Designing a minibinder for a putative nucleotidyltransferase

The target is a putative nucleotidyltransferase with an HDIG domain, from Eubacteriales.

Target sequence: MSSKYEVNQEIKAGVMASMPIIGEINDVKLRDKVLDAWALTLEENEFKRMEEIPGLPVLGEYCSQPKHITAVTKMVLGMVECMNEALEEPLKLDRDLLLACAICHDLGNPYEYNIRKRKRWEEHPSKEGYPCLRHTFYGAHIALTVGLPEAVAHACACHSPEGQFVERSLGTTILYHVDDAFWKILRSAYEIS

Starting binder sequence: SREEDLRKMVEFAIHVLRKIENPRFLKALGELYGSYIARYAAGVLEADPELRREFEEALARAR

Structure prediction before any mutation:
Amino acid sequence: MSSKYEVNQEIKAGVMASMPIIGEINDVKLRDKVLDAWALTLEENEFKRMEEIPGLPVLGEYCSQPKHITAVTKMVLGMVECMNEALEEPLKLDRDLLLACAICHDLGNPYEYNIRKRKRWEEHPSKEGYPCLRHTFYGAHIALTVGLPEAVAHACACHSPEGQFVERSLGTTILYHVDDAFWKILRSAYEIS
Amino acid sequence: SREEDLRKMVEFAIHVLRKIENPRFLKALGELYGSYIARYAAGVLEADPELRREFEEALARAR
């Protein structure tokens, strides 16, 4: 059951424009909640457009948030396709739910990458609670606020190293490895440590 | 301010711990959020007994 919330419709339309892959979610209600979640996290954290957020703070010149999400989502679908061709039984995954998980996994990045908060955290990390306010805490909160399935909140909370303390779902396992590979490949390709 | 940010962190944690239904996921988040809140937001909880009670009730659900 969702909490009460309001979203800015101009920001919401911009989310769809930035990540047309959201349109591949067939369930209209699920697709709309994905849009609401992104619009809400952007507005609450003083962003107006997805492109204002780096995919990762030190690598933003190489990849923006919407480009990173779109690439990871396509890679997740491709990985499942390739694995299903190799396996006698296909992986038991709901395509719409997998799309929602991949698209939403970084819902917390607007919170974590808010420049005002990040500067304070980086200057005094042990005193300011860095990294305990990582995007995973906030992302799960947003997903549940708009009424996304618990599997999406799980992907938000567990797609990064914090997930090593939780038994990851199948979808989040795939997502974690694809997301990790994306950044490792990018770092290798551009000789970034 | 830092105090406002930490208070919001506790509120996010309470919200999540109240909503998660899968017991293994809930228990794992309870342990993770419990550790982080105790380490970084103890002062906020000491200053706000009602918030502390809400957090402890949410955390108890995760056991």

All structures and binding outcomes here are computed, and none is measured.

What does A28G do to the binder's second helix, where A28 rests against target V166?

Prediction: The variant is a better predicted binder and becomes the baseline. G28 only grazes target F165 and V166. Binder A13 and L32 gain contacts with target F137 and E162 respectively, while binder M9 leaves target C132. Removing the methyl group may let the helices settle more comfortably.

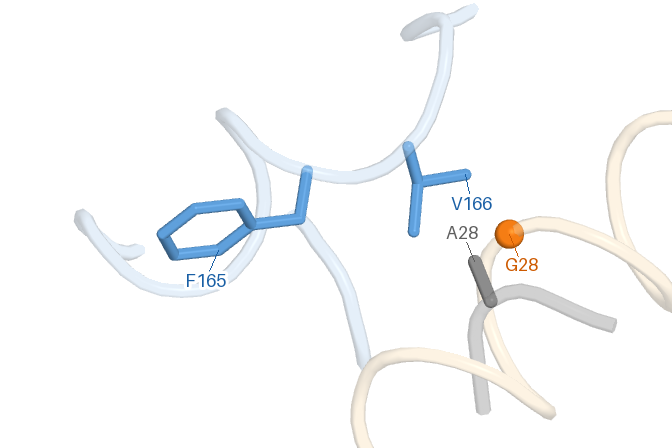
A28G near target F165 and V166, with the old side chain gray, the new one orange and target residues blue. In every panel, a dashed line is a polar contact in that particular model; some don't hold up in repeat predictions, and the text doesn't count them.

How does D5N+K19L fare? In the first helix, D5 forms salt bridges with target K117 and R120 and touches L133, while K19 hydrogen-bonds to the target's M1 backbone and lies against its L144.

Prediction: The calculation strongly disfavors the pair, so the baseline stays. The variant cannot be placed reliably on the target. Losing those polar links is a plausible cause, though neither edit can be singled out.

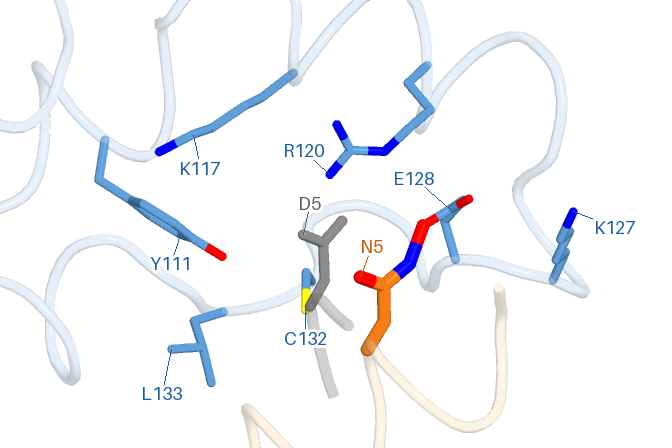
D5N with target K117, R120 and L133.

What follows from L29Q, at a second-helix leucine that only brushes target A157 and V166?

Prediction: Computed binding is essentially unchanged, and L29 stays. Q29 sits against target A157, while binder F25 trades target A157 and C158 for A151 and S169. These shifts may cancel out.

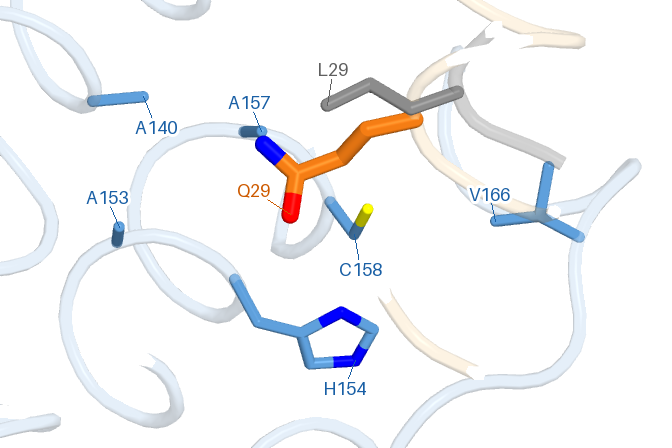
L29Q near target A157, C158 and V166.

What about R2Y+L32V, where R2, near the binder's N-terminus, contacts target E128, and second-helix L32 meets target E162?

Prediction: This is a predicted gain, and both edits join the baseline. Y2 lies against target W121 and H124, and V32 against target F165. Both new side chains plausibly suit these aromatic neighbors, but their separate contributions are unknown.

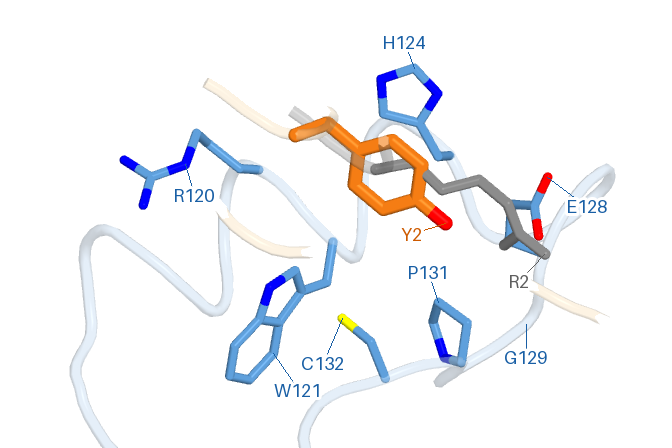
R2Y with target W121, H124 and E128.

How does the target respond to E21R+F25I? Binder loop residue E21 hydrogen-bonds through its backbone to target E150, despite their like charges. Second-helix F25 nestles among target E150, A153, H154, A157 and C158.

Prediction: The variant is predicted to bind worse and is dropped. R21 keeps the backbone bond, but I25 reaches only target E150 and H154. Lost aromatic packing may outweigh any relief of charge repulsion.

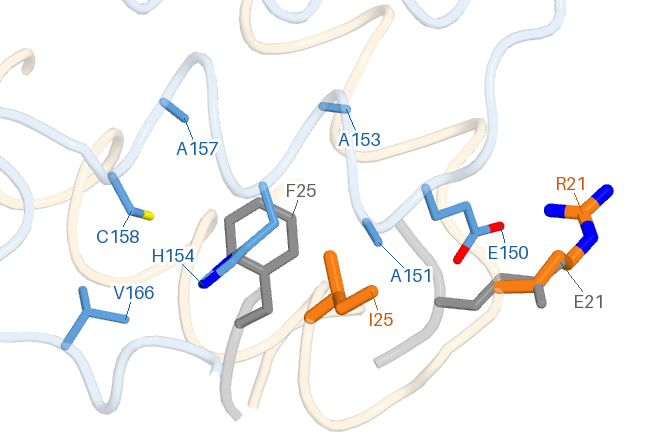
E21R+F25I near target E150, H154 and A157.

What happens with D5F+F25A+Y36E? Binder D5 pairs with target R120, and F25 fills the patch around target H154. Second-helix Y36 hydrogen-bonds to the target's P131 backbone and contacts its C132, R134 and F137.

Prediction: The predicted loss is large, and the baseline holds. No dependable binding arrangement emerges. Giving up a salt bridge and both aromatic rings together probably removes too much support.

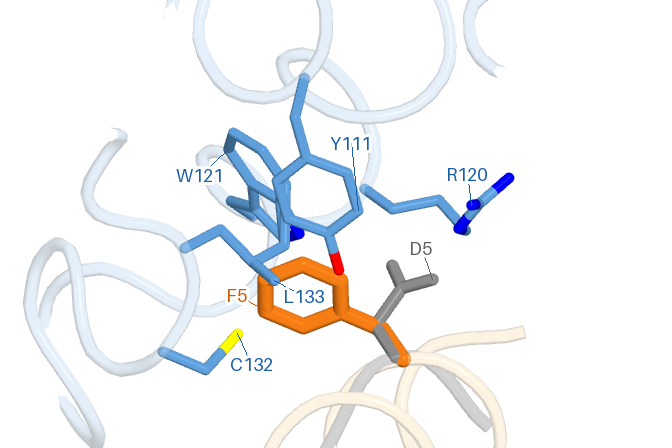
D5F overlaid on the baseline pose, near target R120, W121 and L133.

What is the effect of M9Q+Y33L, given that first-helix M9 touches target C132 and F137, and second-helix Y33 also leans on that F137?

Prediction: The calculation favors the pair, which enters the baseline. Q9 hydrogen-bonds to target Y111 and the L133 backbone while lying along P131, C132 and L133. Binder L33 contacts target L133 and F137. Glutamine's amide may satisfy polar groups that methionine could not, with leucine covering the nonpolar surface, though neither edit is tested alone.

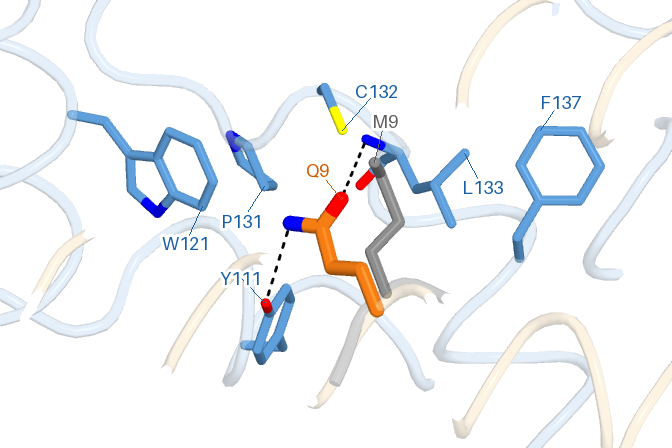
M9Q with target Y111, C132 and L133.

Where does D5E+K19V+G28M lead? Binder D5 bridges to target R120, K19 engages target M1 and L144, and G28 lightly contacts target F165.

Prediction: This is a far poorer predicted binder, and it is discarded. Its position on the target is uncertain. Valine cannot make lysine's side-chain hydrogen bond, methionine may crowd a close approach, and glutamate could alter the salt bridge's geometry.

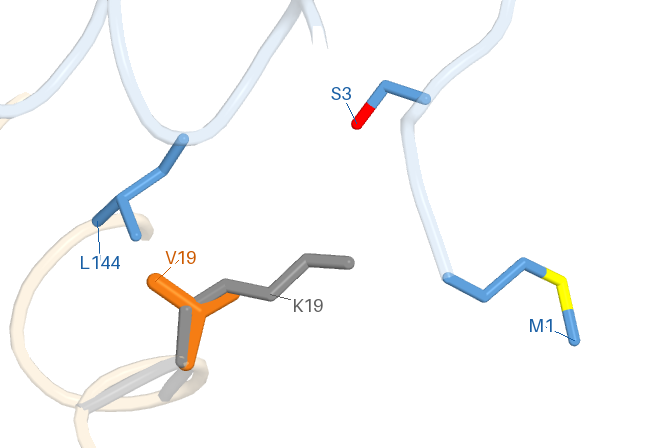
K19V overlaid on the baseline pose, near target M1, S3 and L144.

What does F12T+F25L+G28F do? First-helix F12 sits among target Y111, Y138 and H141. Binder F25 spans the target's H154 patch and reaches its F165, which binder G28 skims.

Prediction: The combination is computed to be highly unfavorable and is not kept. T12 contacts target L133 and H141, L25 retains only target H154, and binder Y2 loses target W121 and H124. F28 finds target F137, E162, F165 and V166, yet the added ring apparently cannot replace those removed, and may itself disturb the fit.

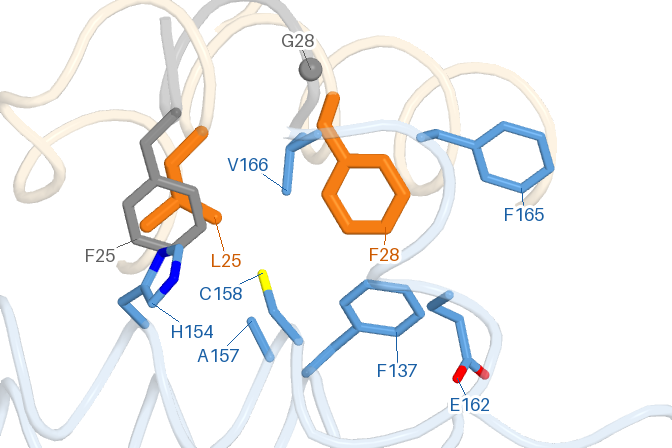
F25L+G28F near target F137, H154 and F165.

Does V16I matter, at a first-helix valine lodged against target A140, H141 and L144?

Prediction: The edit is computed to be about neutral, so V16 stays. I16 keeps target H141 and L144 and exchanges A140 for F137, seemingly an even trade of nonpolar contact.

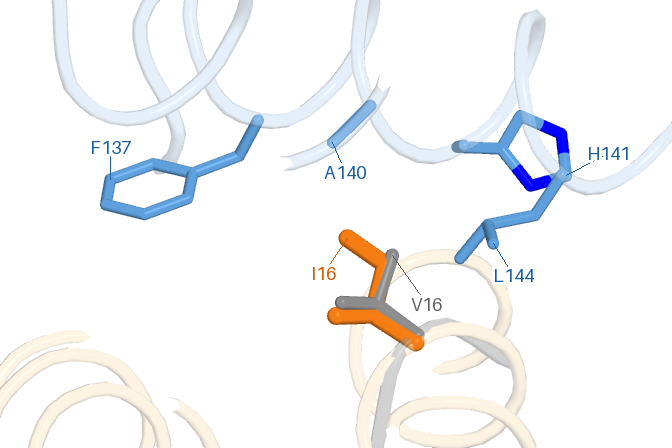
V16I with target F137, A140, H141 and L144.

What if that edit comes within K8E+V16I+Y36L? First-helix K8 has no consistent target partner, V16 has the same neighbors as before, and Y36 now rests on target L133.

Prediction: The variant is predicted to bind better, and all three edits carry forward. E8 forms a salt bridge with target K117, I16 again reaches target F137, and L36 keeps target L133. Binder D5 adds a hydrogen bond to target W121, and binder Y40 meets target E128. Since V16I alone is neutral, the gain likely involves the new charge pair, the smaller residue at 36, or the combination.

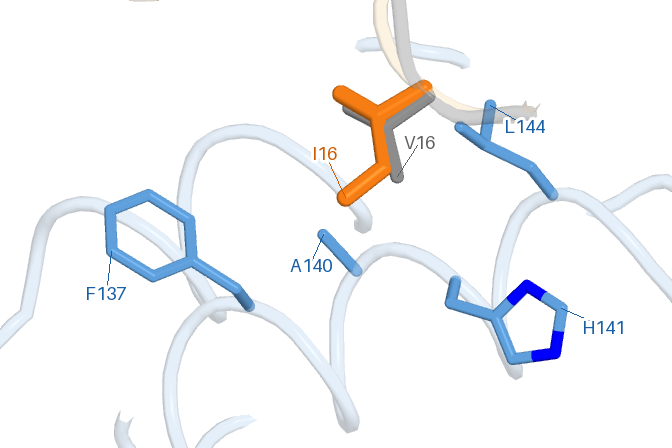
V16I within the combined variant, beside target F137, H141 and L144.

How does F12V+L29K turn out, with F12 among target Y111, Y138 and H141, and L29 now against target F137 and F165?

Prediction: A large predicted loss leaves the baseline in place. V12 contacts target L133 and H141 but neither tyrosine, while K29 touches target F137 and A157 and hydrogen-bonds to the latter's backbone. The binder shifts: Q9 loses its bond to target Y111, and I16 and I20 leave target L144. A cavity at 12, a charge in nonpolar surroundings at 29, or both could be responsible.

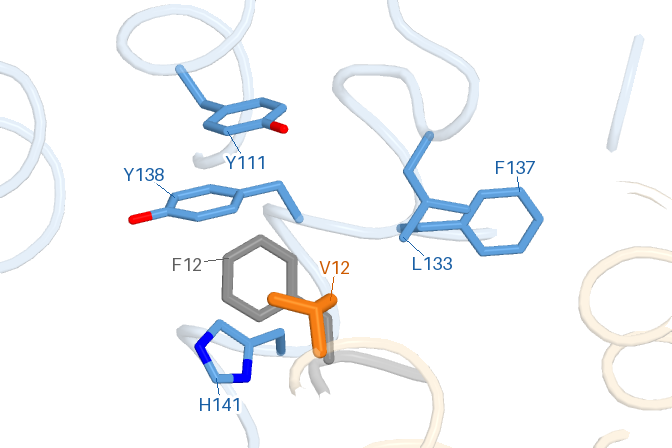
F12V near target Y111, Y138 and H141.

And F12I alone, replacing the same ring beside target Y111, Y138 and H141?

Prediction: Modelled binding is about the same, and F12 is retained. I12 contacts target L133, Y138 and H141. A sufficiently large aliphatic side chain can apparently stand in for the ring.

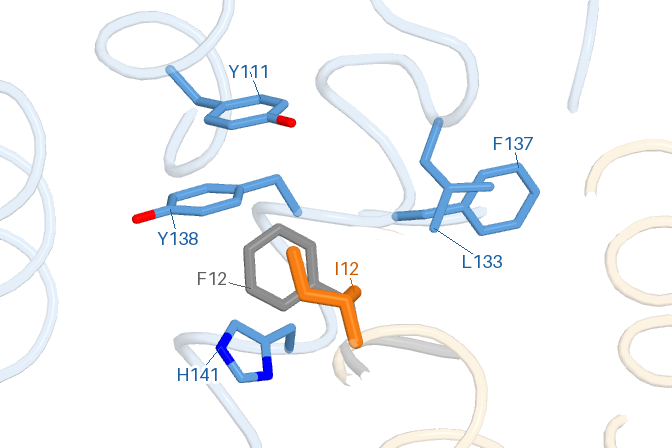
F12I near target L133, Y138 and H141.

What comes of E8Q, which neutralizes the binder's salt-bridge partner for target K117?

Prediction: The calculation shows little difference, and E8 remains. Q8 makes only glancing contact with target Y111 and K117. This suggests that the salt bridge contributes little and does not by itself explain the predicted gain from K8E+V16I+Y36L.

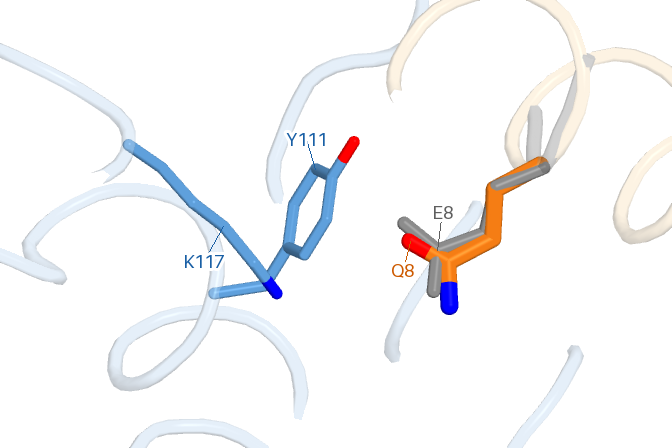
E8Q with target Y111 and K117.

What does L6N+N22K bring, where first-helix L6 just reaches target C132, and loop residue N22 hydrogen-bonds through its backbone to target E150?

Prediction: The variant is a poorer predicted binder and is set aside. N6 has no lasting target contact, while K22 keeps the backbone bond and also lies against target E150. These small contact changes do not explain the result.

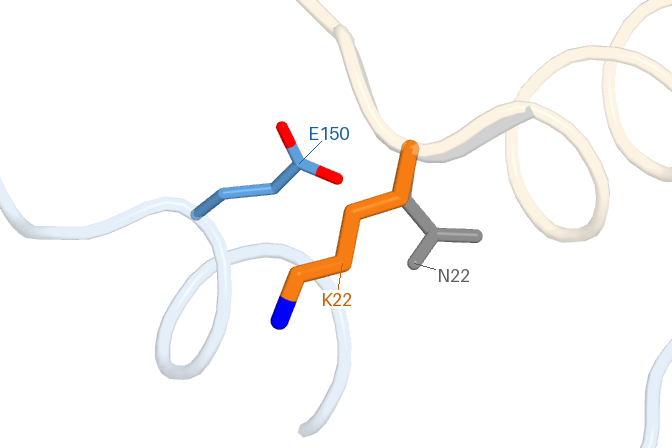
N22K beside target E150.

The best design overall is R2Y+K8E+M9Q+V16I+A28G+L32V+Y33L+Y36L. It is predicted to bind far better than the starting binder, with a confidently modelled interface.

Final sequence: SYEEDLREQVEFAIHILRKIENPRFLKGLGEVLGSLIARYAAGVLEADPELRREFEEALARAR

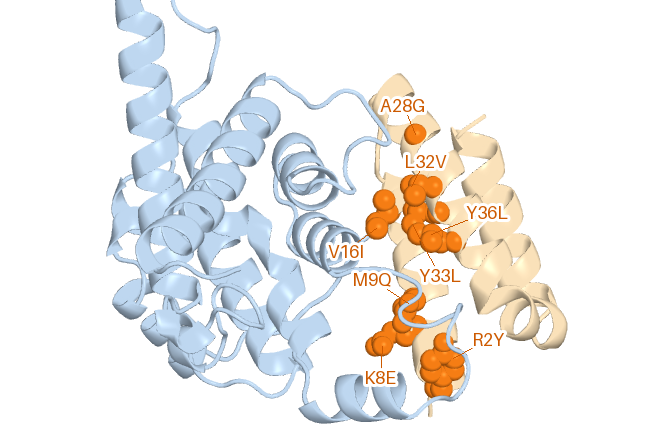
The final complex, with the target pale blue, the binder pale orange and side chains that differ from the start as orange spheres.

The predictions favor a broad nonpolar face across both binder helices. Position 12 suits phenylalanine or isoleucine against target Y138 and H141, and position 16 takes valine or isoleucine beside target L144. Phenylalanine appears preferred at 25, near target H154 and A157, although its replacements all come with other edits. Glycine is favored over alanine at 28, while aliphatic residues at 29, 32, 33 and 36 cover target L133, F137 and F165.

Around that face, the favored designs put tyrosine at 2 against target W121 and H124, and glutamine at 9 within hydrogen-bonding reach of target Y111. They keep binder D5 paired with target R120, binder K19 bonded to target M1, and the loop backbone bonded to target E150. Charge at 8 appears optional. The calculations disfavor combinations that shrink F25, cut F12 down to valine or threonine, add bulk at 28, put lysine at 29, or replace D5 and K19.